Side-chain replacements in an antibody Fv directed at a bacterial porin

The target is a porin family protein from Tenacibaculum maritimum: MKKTIFTLAILFTSLMNAQDLRFGAKGGLNLADISAEISSSSRSISIDTDGKTSFYIGGFVEFSTKIDRLLVEAGLYYFGNGTKSTSTLVGGDFNGTLSIDQLNLPVLAKYEIIENLYVKGGMYLGYILGAETKDKRGVTTDAKDNFGNFDLGMSIGAEYNLENGLFIDAGYMLGLLNIADEENVTIKNRSLLLGIGYKF

The starting Fv, numbered sequentially along each chain, is: VH: QVQLVQSGAEVKKPGASVKVSCKASGYDFVLSHTHWVRQAPGQGLEWIGKIVYKSVKKHFNQKFEDRATLTVDRSTSTVYMELSSLRSEDTAVYYCAKAYFQIMVYWGQGTTVTVSS VL: DIQMTQSPSSLSASVGDRVTITCRTSGNIKGVLAWYQQKPGKAPKLLIYNADLLADAVPSRFSGSGSGTDYTLTISSLQPEDFATYYCQHYKNYPFTFGGGTKVEIK

Predicted starting complex, target first:
Amino acid sequence: MKKTIFTLAILFTSLMNAQDLRFGAKGGLNLADISAEISSSSRSISIDTDGKTSFYIGGFVEFSTKIDRLLVEAGLYYFGNGTKSTSTLVGGDFNGTLSIDQLNLPVLAKYEIIENLYVKGGMYLGYILGAETKDKRGVTTDAKDNFGNFDLGMSIGAEYNLENGLFIDAGYMLGLLNIADEENVTIKNRSLLLGIGYKF
Amino acid sequence: QVQLVQSGAEVKKPGASVKVSCKASGYDFVLSHTHWVRQAPGQGLEWIGKIVYKSVKKHFNQKFEDRATLTVDRSTSTVYMELSSLRSEDTAVYYCAKAYFQIMVYWGQGTTVTVSS
Amino acid sequence: DIQMTQSPSSLSASVGDRVTITCRTSGNIKGVLAWYQQKPGKAPKLLIYNADLLADAVPSRFSGSGSGTDYTLTISSLQPEDFATYYCQHYKNYPFTFGGGTKVEIK
């Protein structure tokens, strides 16, 4: 396993062209939601969620490769994740907002399918900075202890480059790791992203 | 319906340790945090600390941090609180409580610990 | 540490009376406060959370209010089963602390 990971890392870096390094920033809307499931030994129940509108912002580096039309992007972004939900689990109405503050490090391969239009895909690693719940009257309770520290998932998207380094971006991040720190609870992040950015 | 059953009363001498158990039954999907609270005779409630069942993250009242130990046995759905270097002022009823997030919803029946010379 | 000051420490009341118990905090807890009822020899029972939300199966005669550093539990019409000791508690940050309690007795 360690030898295989090391070998793949050497092969990946051998494809990079260090002279063609480009920096950028982007941000936009994060239409955030979660997939939530509660299970016992005999049954499983999905929790209905309504999603929430949030944002993401951060910076990235873009590397050219020796393969024509193929780039690699690595970034670091703040993401406002979470959802809104109306649910009754502990004998009372829960009608509020879950907010999860997260740093994400996506690493994406980008391929230019036509001039100035890229499709991209890859993986992200996330670190959960904090979490809170807000009830219908605005009372905010810390919830970080209900979540682990890490997230992991897949990202896909498309990017259209305009003149002068501007671009528009759309993507989807599919959380694969259960981020809940609760027995018999599975929570995975989902994000629909719409943004703009600039390459320096 | 969650039920919390605690171990029976204990009598200890100063300097000894006590280990109180708290066993959950009637499983509840969102009640993974266990708090410990004590009440000395004729006195109010005092928070000792909490443990998160899955990750075993712990938070303590600094008053007890040097002497209190919280542990989990997942195979029996039991949480333990151990208090060492007992003194006469540790005489109290000790409660466990299961929390929805940070809110203590279900409480055990209490365990009387008496420390006397 | 946030200190909780509860008043009065005790009160006497009759069935049907309106009872008000106050809880003052040493720092702003922004409504992150619970109220508990405890009868002799029994564990505490949750009544109110987030300052003003009733816990499940709690009678509507109980209500909570307040913000910042000043919070109130009200029993609109005291019933025989309401004679107990009441505690406020914050869960804003660690450590969690309780008020000293308010004993409600039969007049």

All structures and outcomes here are computed predictions, plausible but unverified by experiment.

The first design makes the light-chain replacement Y91Q in CDR-L3, where Tyr91 packs against target Thr141. The prediction suggests much poorer binding, so the starting Fv remains the parent sequence, the one against which each design is compared. No reliable pose emerges, so there are no new contacts to read. A likely explanation is that flexible, polar glutamine cannot supply the broad, rigid face of the ring.

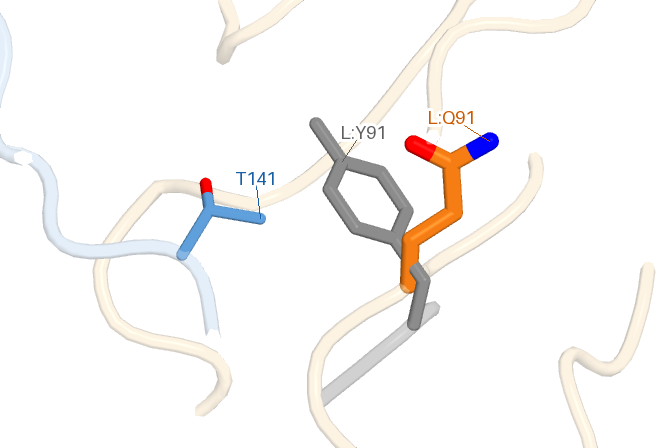
Light-chain Y91Q beside target Thr141, with the old side chain in gray, the new one in orange and the target in blue. Each close-up shows one of several predicted models, with close polar atoms joined by dashes; the text counts only contacts that most of the models share.

The next design is light-chain N50S/Y91N. Asn50, in CDR-L2, hydrogen-bonds to target Asp135 and packs on target Val139, while Tyr91 rests on target Thr141. Swap in this pair and the Fv is predicted to be a weaker binder, so the parent sequence stays. Both shorter side chains only graze their former partners, and heavy-chain Gln102 also loses its packing on target Thr141. The blame cannot be divided, although a second setback without Tyr91 fits the idea that its ring matters.

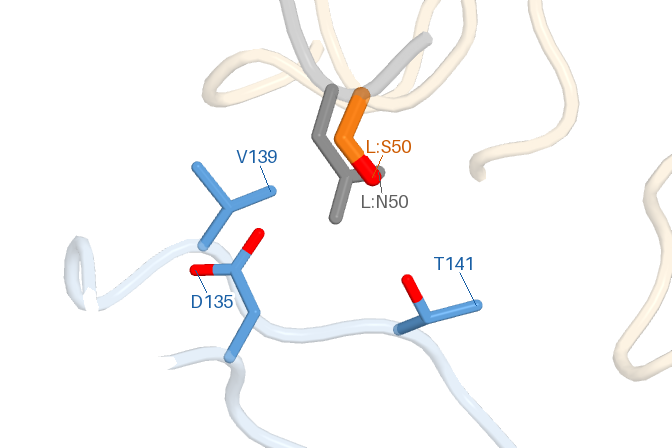
Light-chain N50S, with target Asp135, Val139 and Thr141.

Heavy-chain V30F alters a CDR-H1 valine that only brushes target Val90 and Glu182. This replacement improves the predicted affinity and enters the parent sequence. Phe30 packs against target Leu98, Phe147 and Ile187, and its backbone hydrogen-bonds to target Asn146 and Glu182. Neighbouring heavy-chain Phe29 also gains packing, including on target Ala36 and Ile47. The larger ring probably buries a hydrophobic patch that valine is too short to reach.

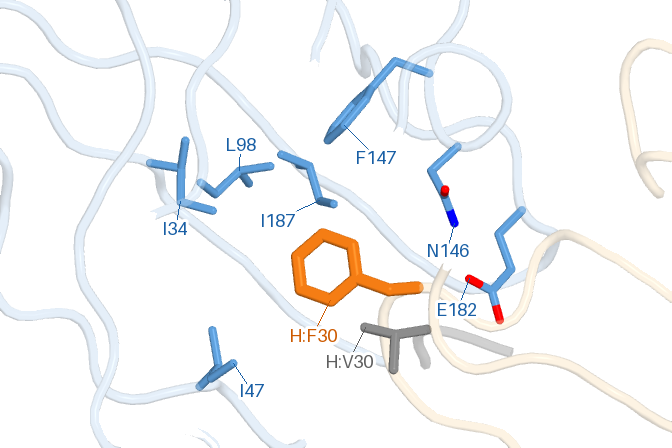
Heavy-chain V30F, with the old binder laid onto the new pose, among target residues including Leu98, Asn146, Phe147, Glu182 and Ile187.

Now consider heavy-chain F101N together with light-chain L54K. Phe101, in CDR-H3, packs on target Phe94, Thr133, Ala143 and Asn146, whereas Leu54, in CDR-L2, just skims target Gly91 and Gly92. The model estimates little change in binding, and neither replacement is kept. Asn101 hydrogen-bonds to target Asn146 and to the backbone of target Asp142, while Lys54 finds no lasting partner. Polar bonds may make up for lost packing on this partly polar surface, though the pairing leaves that uncertain.

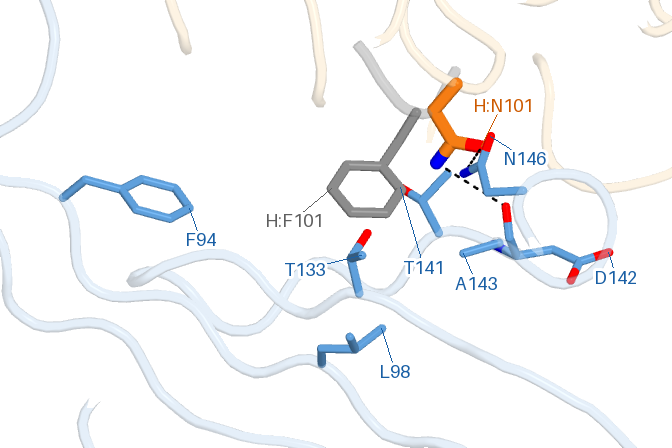
Heavy-chain F101N, with target residues including Phe94, Thr133, Asp142, Ala143 and Asn146.

Another design combines heavy-chain S32H with light-chain K30V. Ser32, in CDR-H1, lies against target Asn146 and hydrogen-bonds to the backbone of target Asp181. Lys30, in CDR-L1, has only a glancing contact with target Val139. The variant shows much poorer predicted binding and is dropped. It yields no dependable pose. Histidine may be too bulky for the space that serine occupies, but neither replacement is tested alone, so the loss of the lysine could also contribute.

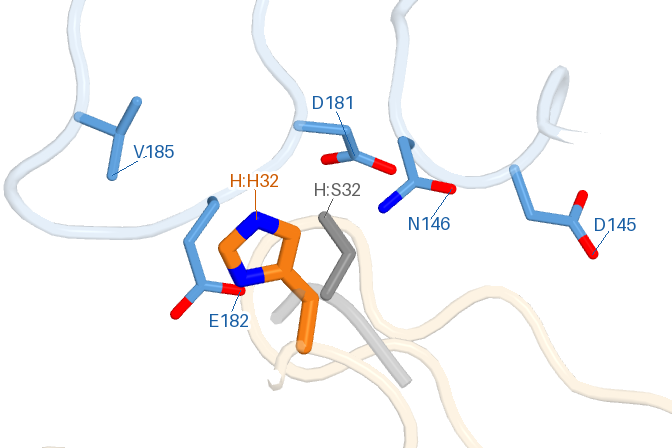
Heavy-chain S32H, with target Asp145, Asn146, Asp181, Glu182 and Val185.

Light-chain D52A replaces a CDR-L2 aspartate that packs on target Arg137 and forms a salt bridge with it. The computed verdict is a gain, and Ala52 joins Phe30 in the parent sequence. Alanine still packs on the arginine, and light-chain Asn50 acquires a backbone hydrogen bond to that same target residue. An exposed salt bridge often earns little, because both charges must shed water to form it. Here the smaller side chain may also let the loop settle more favorably against the target.

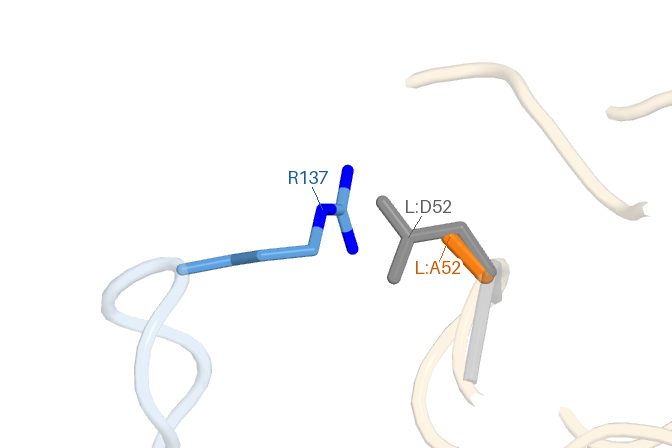
Light-chain D52A beside target Arg137.

Heavy-chain D28Y changes a CDR-H1 aspartate in marginal contact with target Ile38, Glu182 and Val185. The calculation suggests essentially unchanged binding, so the parent sequence keeps Asp28. The tyrosine merely grazes target Glu183 and Asn184, while heavy-chain Phe30 exchanges packing on target Leu98 for packing on target Glu182. Presumably an added ring helps little where it finds no surface to bury.

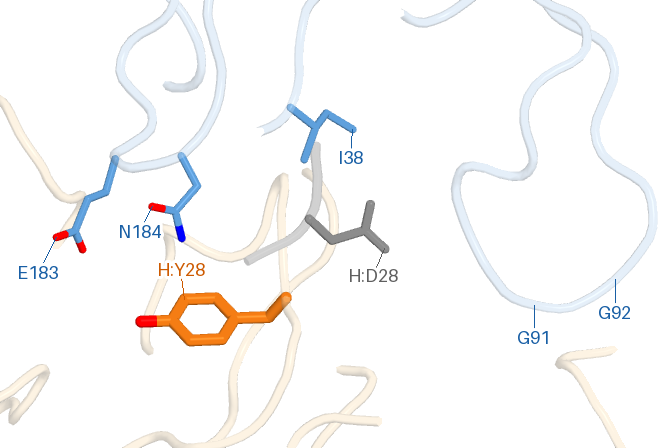
Heavy-chain D28Y, with target residues including Ile38, Glu183 and Asn184.

Light-chain Y49F removes the hydroxyl from a framework tyrosine that packs on target Val90. With this replacement the Fv is expected to bind much like the parent sequence, which is retained. Phe49 keeps the contact with target Val90 and adds one with target Phe94. The ring seems to do the work here, with the hydroxyl dispensable.

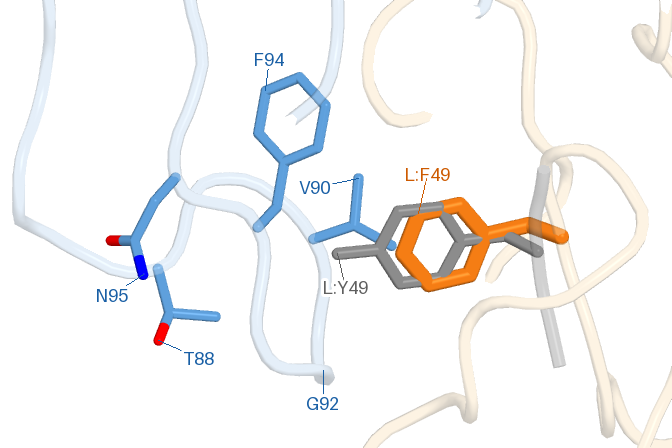
Light-chain Y49F, with target residues including Val90 and Phe94.

In heavy-chain D28Q/K54S, the loosely engaged Asp28 changes along with Lys54 of CDR-H2, which packs on target Asp181 and Glu182. The pair leaves predicted affinity about where it was and is not carried forward. Gln28 only brushes target Glu183, and Ser54 hydrogen-bonds to target Asp181. Heavy-chain Lys57 gains a salt bridge to that aspartate, while heavy-chain Phe29 loses several packing contacts. These shifts may cancel, and position 28 again appears tolerant.

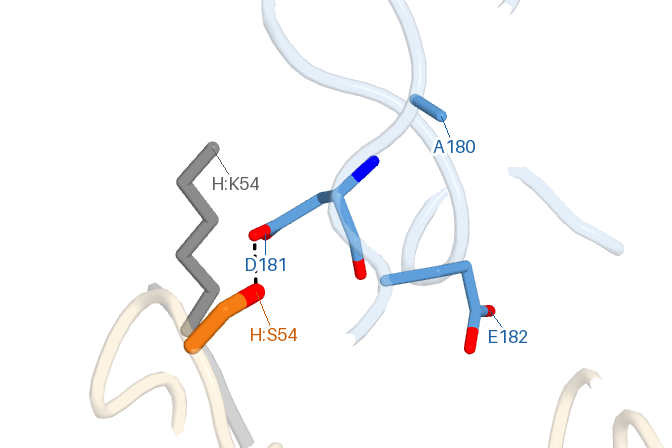
Heavy-chain K54S, with target Ala180, Asp181 and Glu182.

Light-chain G31T adds a side chain to a CDR-L1 glycine that scarcely reaches target Val139. The model estimates diminished binding, and the glycine stays. Thr31 does pack on target Val139, and no other contact is seen to change, so the contacts do not explain the result. One possibility is that the loop needs a backbone shape that glycine adopts easily and beta-branched threonine resists.

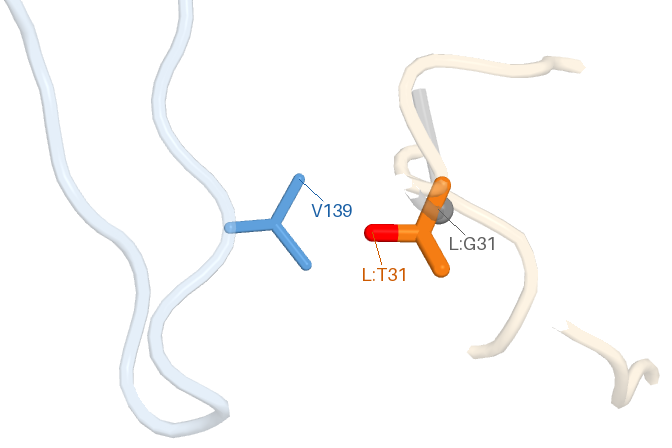
Light-chain G31T beside target Val139.

Light-chain L54M revisits CDR-L2 Leu54, which has no persistent target contact in the current parent sequence. The variant shows much the same predicted binding and is set aside. Methionine makes no stable contact either. As with the earlier lysine, the side chain probably lies too far from the target to matter.

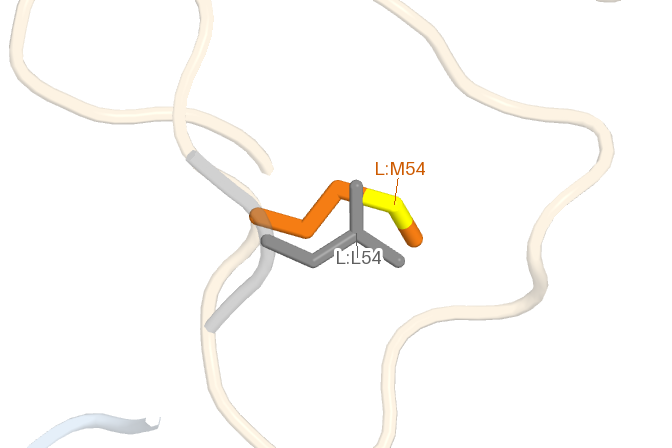
Light-chain L54M, with no target residue near enough to be drawn.

Heavy-chain H33Y/V52N changes His33 in CDR-H1 and Val52 in CDR-H2, both of which pack on target Asp145. The computed verdict is neutral, and the parent sequence stands. Tyr33 keeps that packing and hydrogen-bonds to the backbone of target Asp145, while Asn52 bonds to the side chain and backbone of target Asp181. Donors suit this acidic surface, but the cost of stripping water from them, along with packing lost by heavy-chain Phe29, may offset the new bonds.

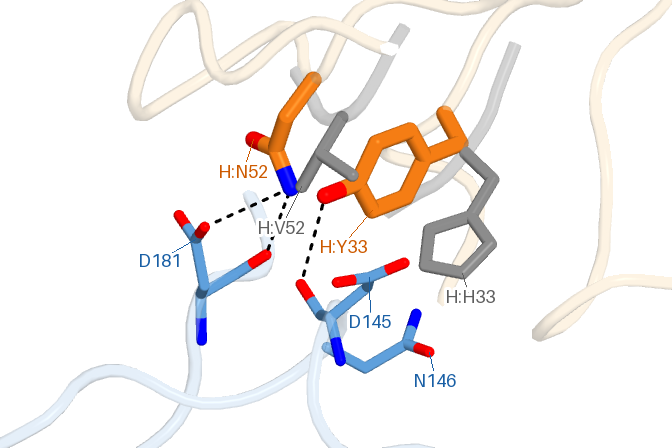
Heavy-chain H33Y/V52N, with target Asp145, Asn146 and Asp181.

Heavy-chain Y53P/Y106V replaces two tyrosines. Tyr53, in CDR-H2, packs on target Glu183, whereas Tyr106, in CDR-H3, makes no regular contact with the target. The prediction suggests better binding, and both replacements pass into the parent sequence. Pro53 still packs on target Glu183, and Val106 remains out of contact. Elsewhere in the heavy chain, Ser32 gains hydrogen bonds to target Glu182 and the backbone of target Glu183, and Tyr27 packs on target Ile45, although Phe30 loses its packing on target Leu98 and its backbone bond to target Glu182. Proline may stiffen CDR-H2, or valine may act indirectly on loop placement, but neither can be credited alone.

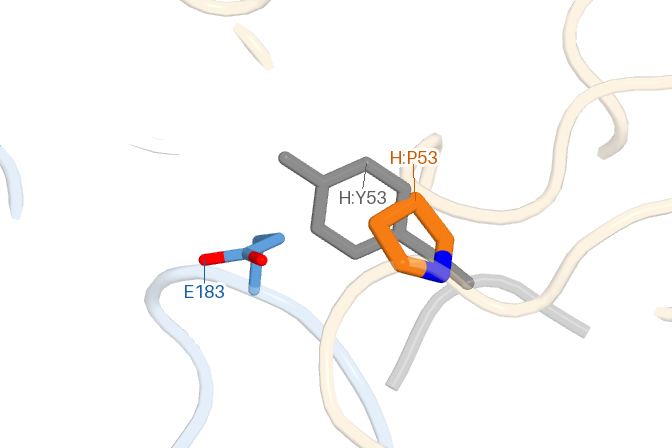
Heavy-chain Y53P beside target Glu183.

A further design joins heavy-chain L31N with light-chain L53Y. Leu31, in CDR-H1, lightly touches target Glu182, and Leu53, in CDR-L2, packs on target Asp135 and Arg137. Swap these in and the Fv is predicted to be a far weaker binder, so both are discarded. Tyr53 keeps the leucine's partners and Asn31 remains marginal, which explains little. However, heavy-chain Tyr27 and Ser32 lose the contacts they have just gained. This hints at a displaced CDR-H1, without showing which replacement is responsible.

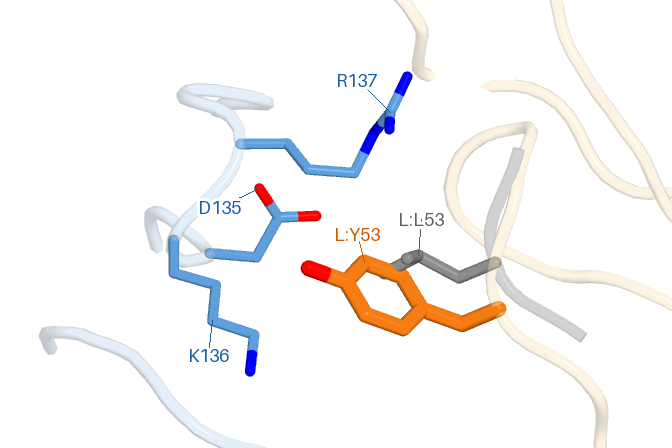
Light-chain L53Y, with target Asp135, Lys136 and Arg137.

The best design overall carries heavy-chain V30F/Y53P/Y106V and light-chain D52A. It is predicted to bind far better than the starting Fv, with a confidently modelled interface.

Its sequence is: VH: QVQLVQSGAEVKKPGASVKVSCKASGYDFFLSHTHWVRQAPGQGLEWIGKIVPKSVKKHFNQKFEDRATLTVDRSTSTVYMELSSLRSEDTAVYYCAKAYFQIMVVWGQGTTVTVSS VL: DIQMTQSPSSLSASVGDRVTITCRTSGNIKGVLAWYQQKPGKAPKLLIYNAALLADAVPSRFSGSGSGTDYTLTISSLQPEDFATYYCQHYKNYPFTFGGGTKVEIK

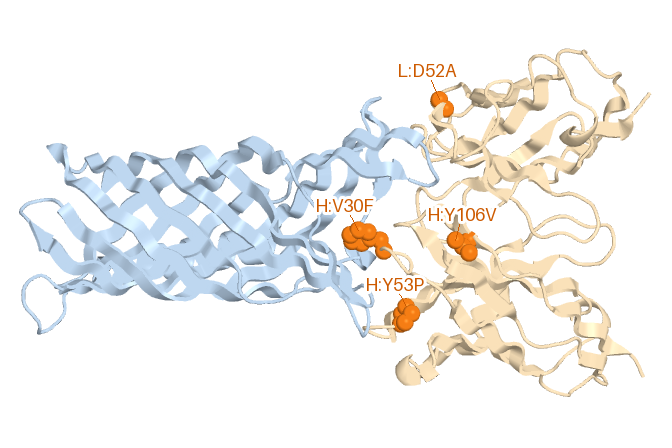
The whole final complex, with the target in pale blue, the binder in pale orange and the side chains that differ from the start as orange spheres.

For this target, the predictions favor a heavy chain that combines hydrophobic packing with polar bonds. A large hydrophobic side chain suits heavy-chain position 30, although its partners vary between poses and it ends up on target Val185. Beside it, heavy-chain Tyr27 and Phe29 cover target Ile45 and Ile38. The acidic target residues Asp145, Asp181, Glu182 and Glu183 are met by heavy-chain donors (Ser32, His33, Ser55 and His59) and positive charges (Lys50, Lys57 and Arg74), most of them supported by modelled contacts alone. Heavy-chain Pro53 and Val106 are favored as a pair.

On the light chain, the predictions favor a tyrosine ring at position 91 against target Thr141, small neutral alanine at 52 against target Arg137, and glycine at 31. Light-chain Asn50 is worth keeping for its hold on target Asp135, Arg137 and Val139, and either ring tested serves at 49. Heavy-chain position 28 and light-chain position 54 appear to offer little. The changes to avoid are polar amides at light-chain 91, threonine at light-chain 31, and the combinations of heavy-chain S32H with light-chain K30V and heavy-chain L31N with light-chain L53Y. An extra contact or hydrogen bond does not by itself signal better predicted binding.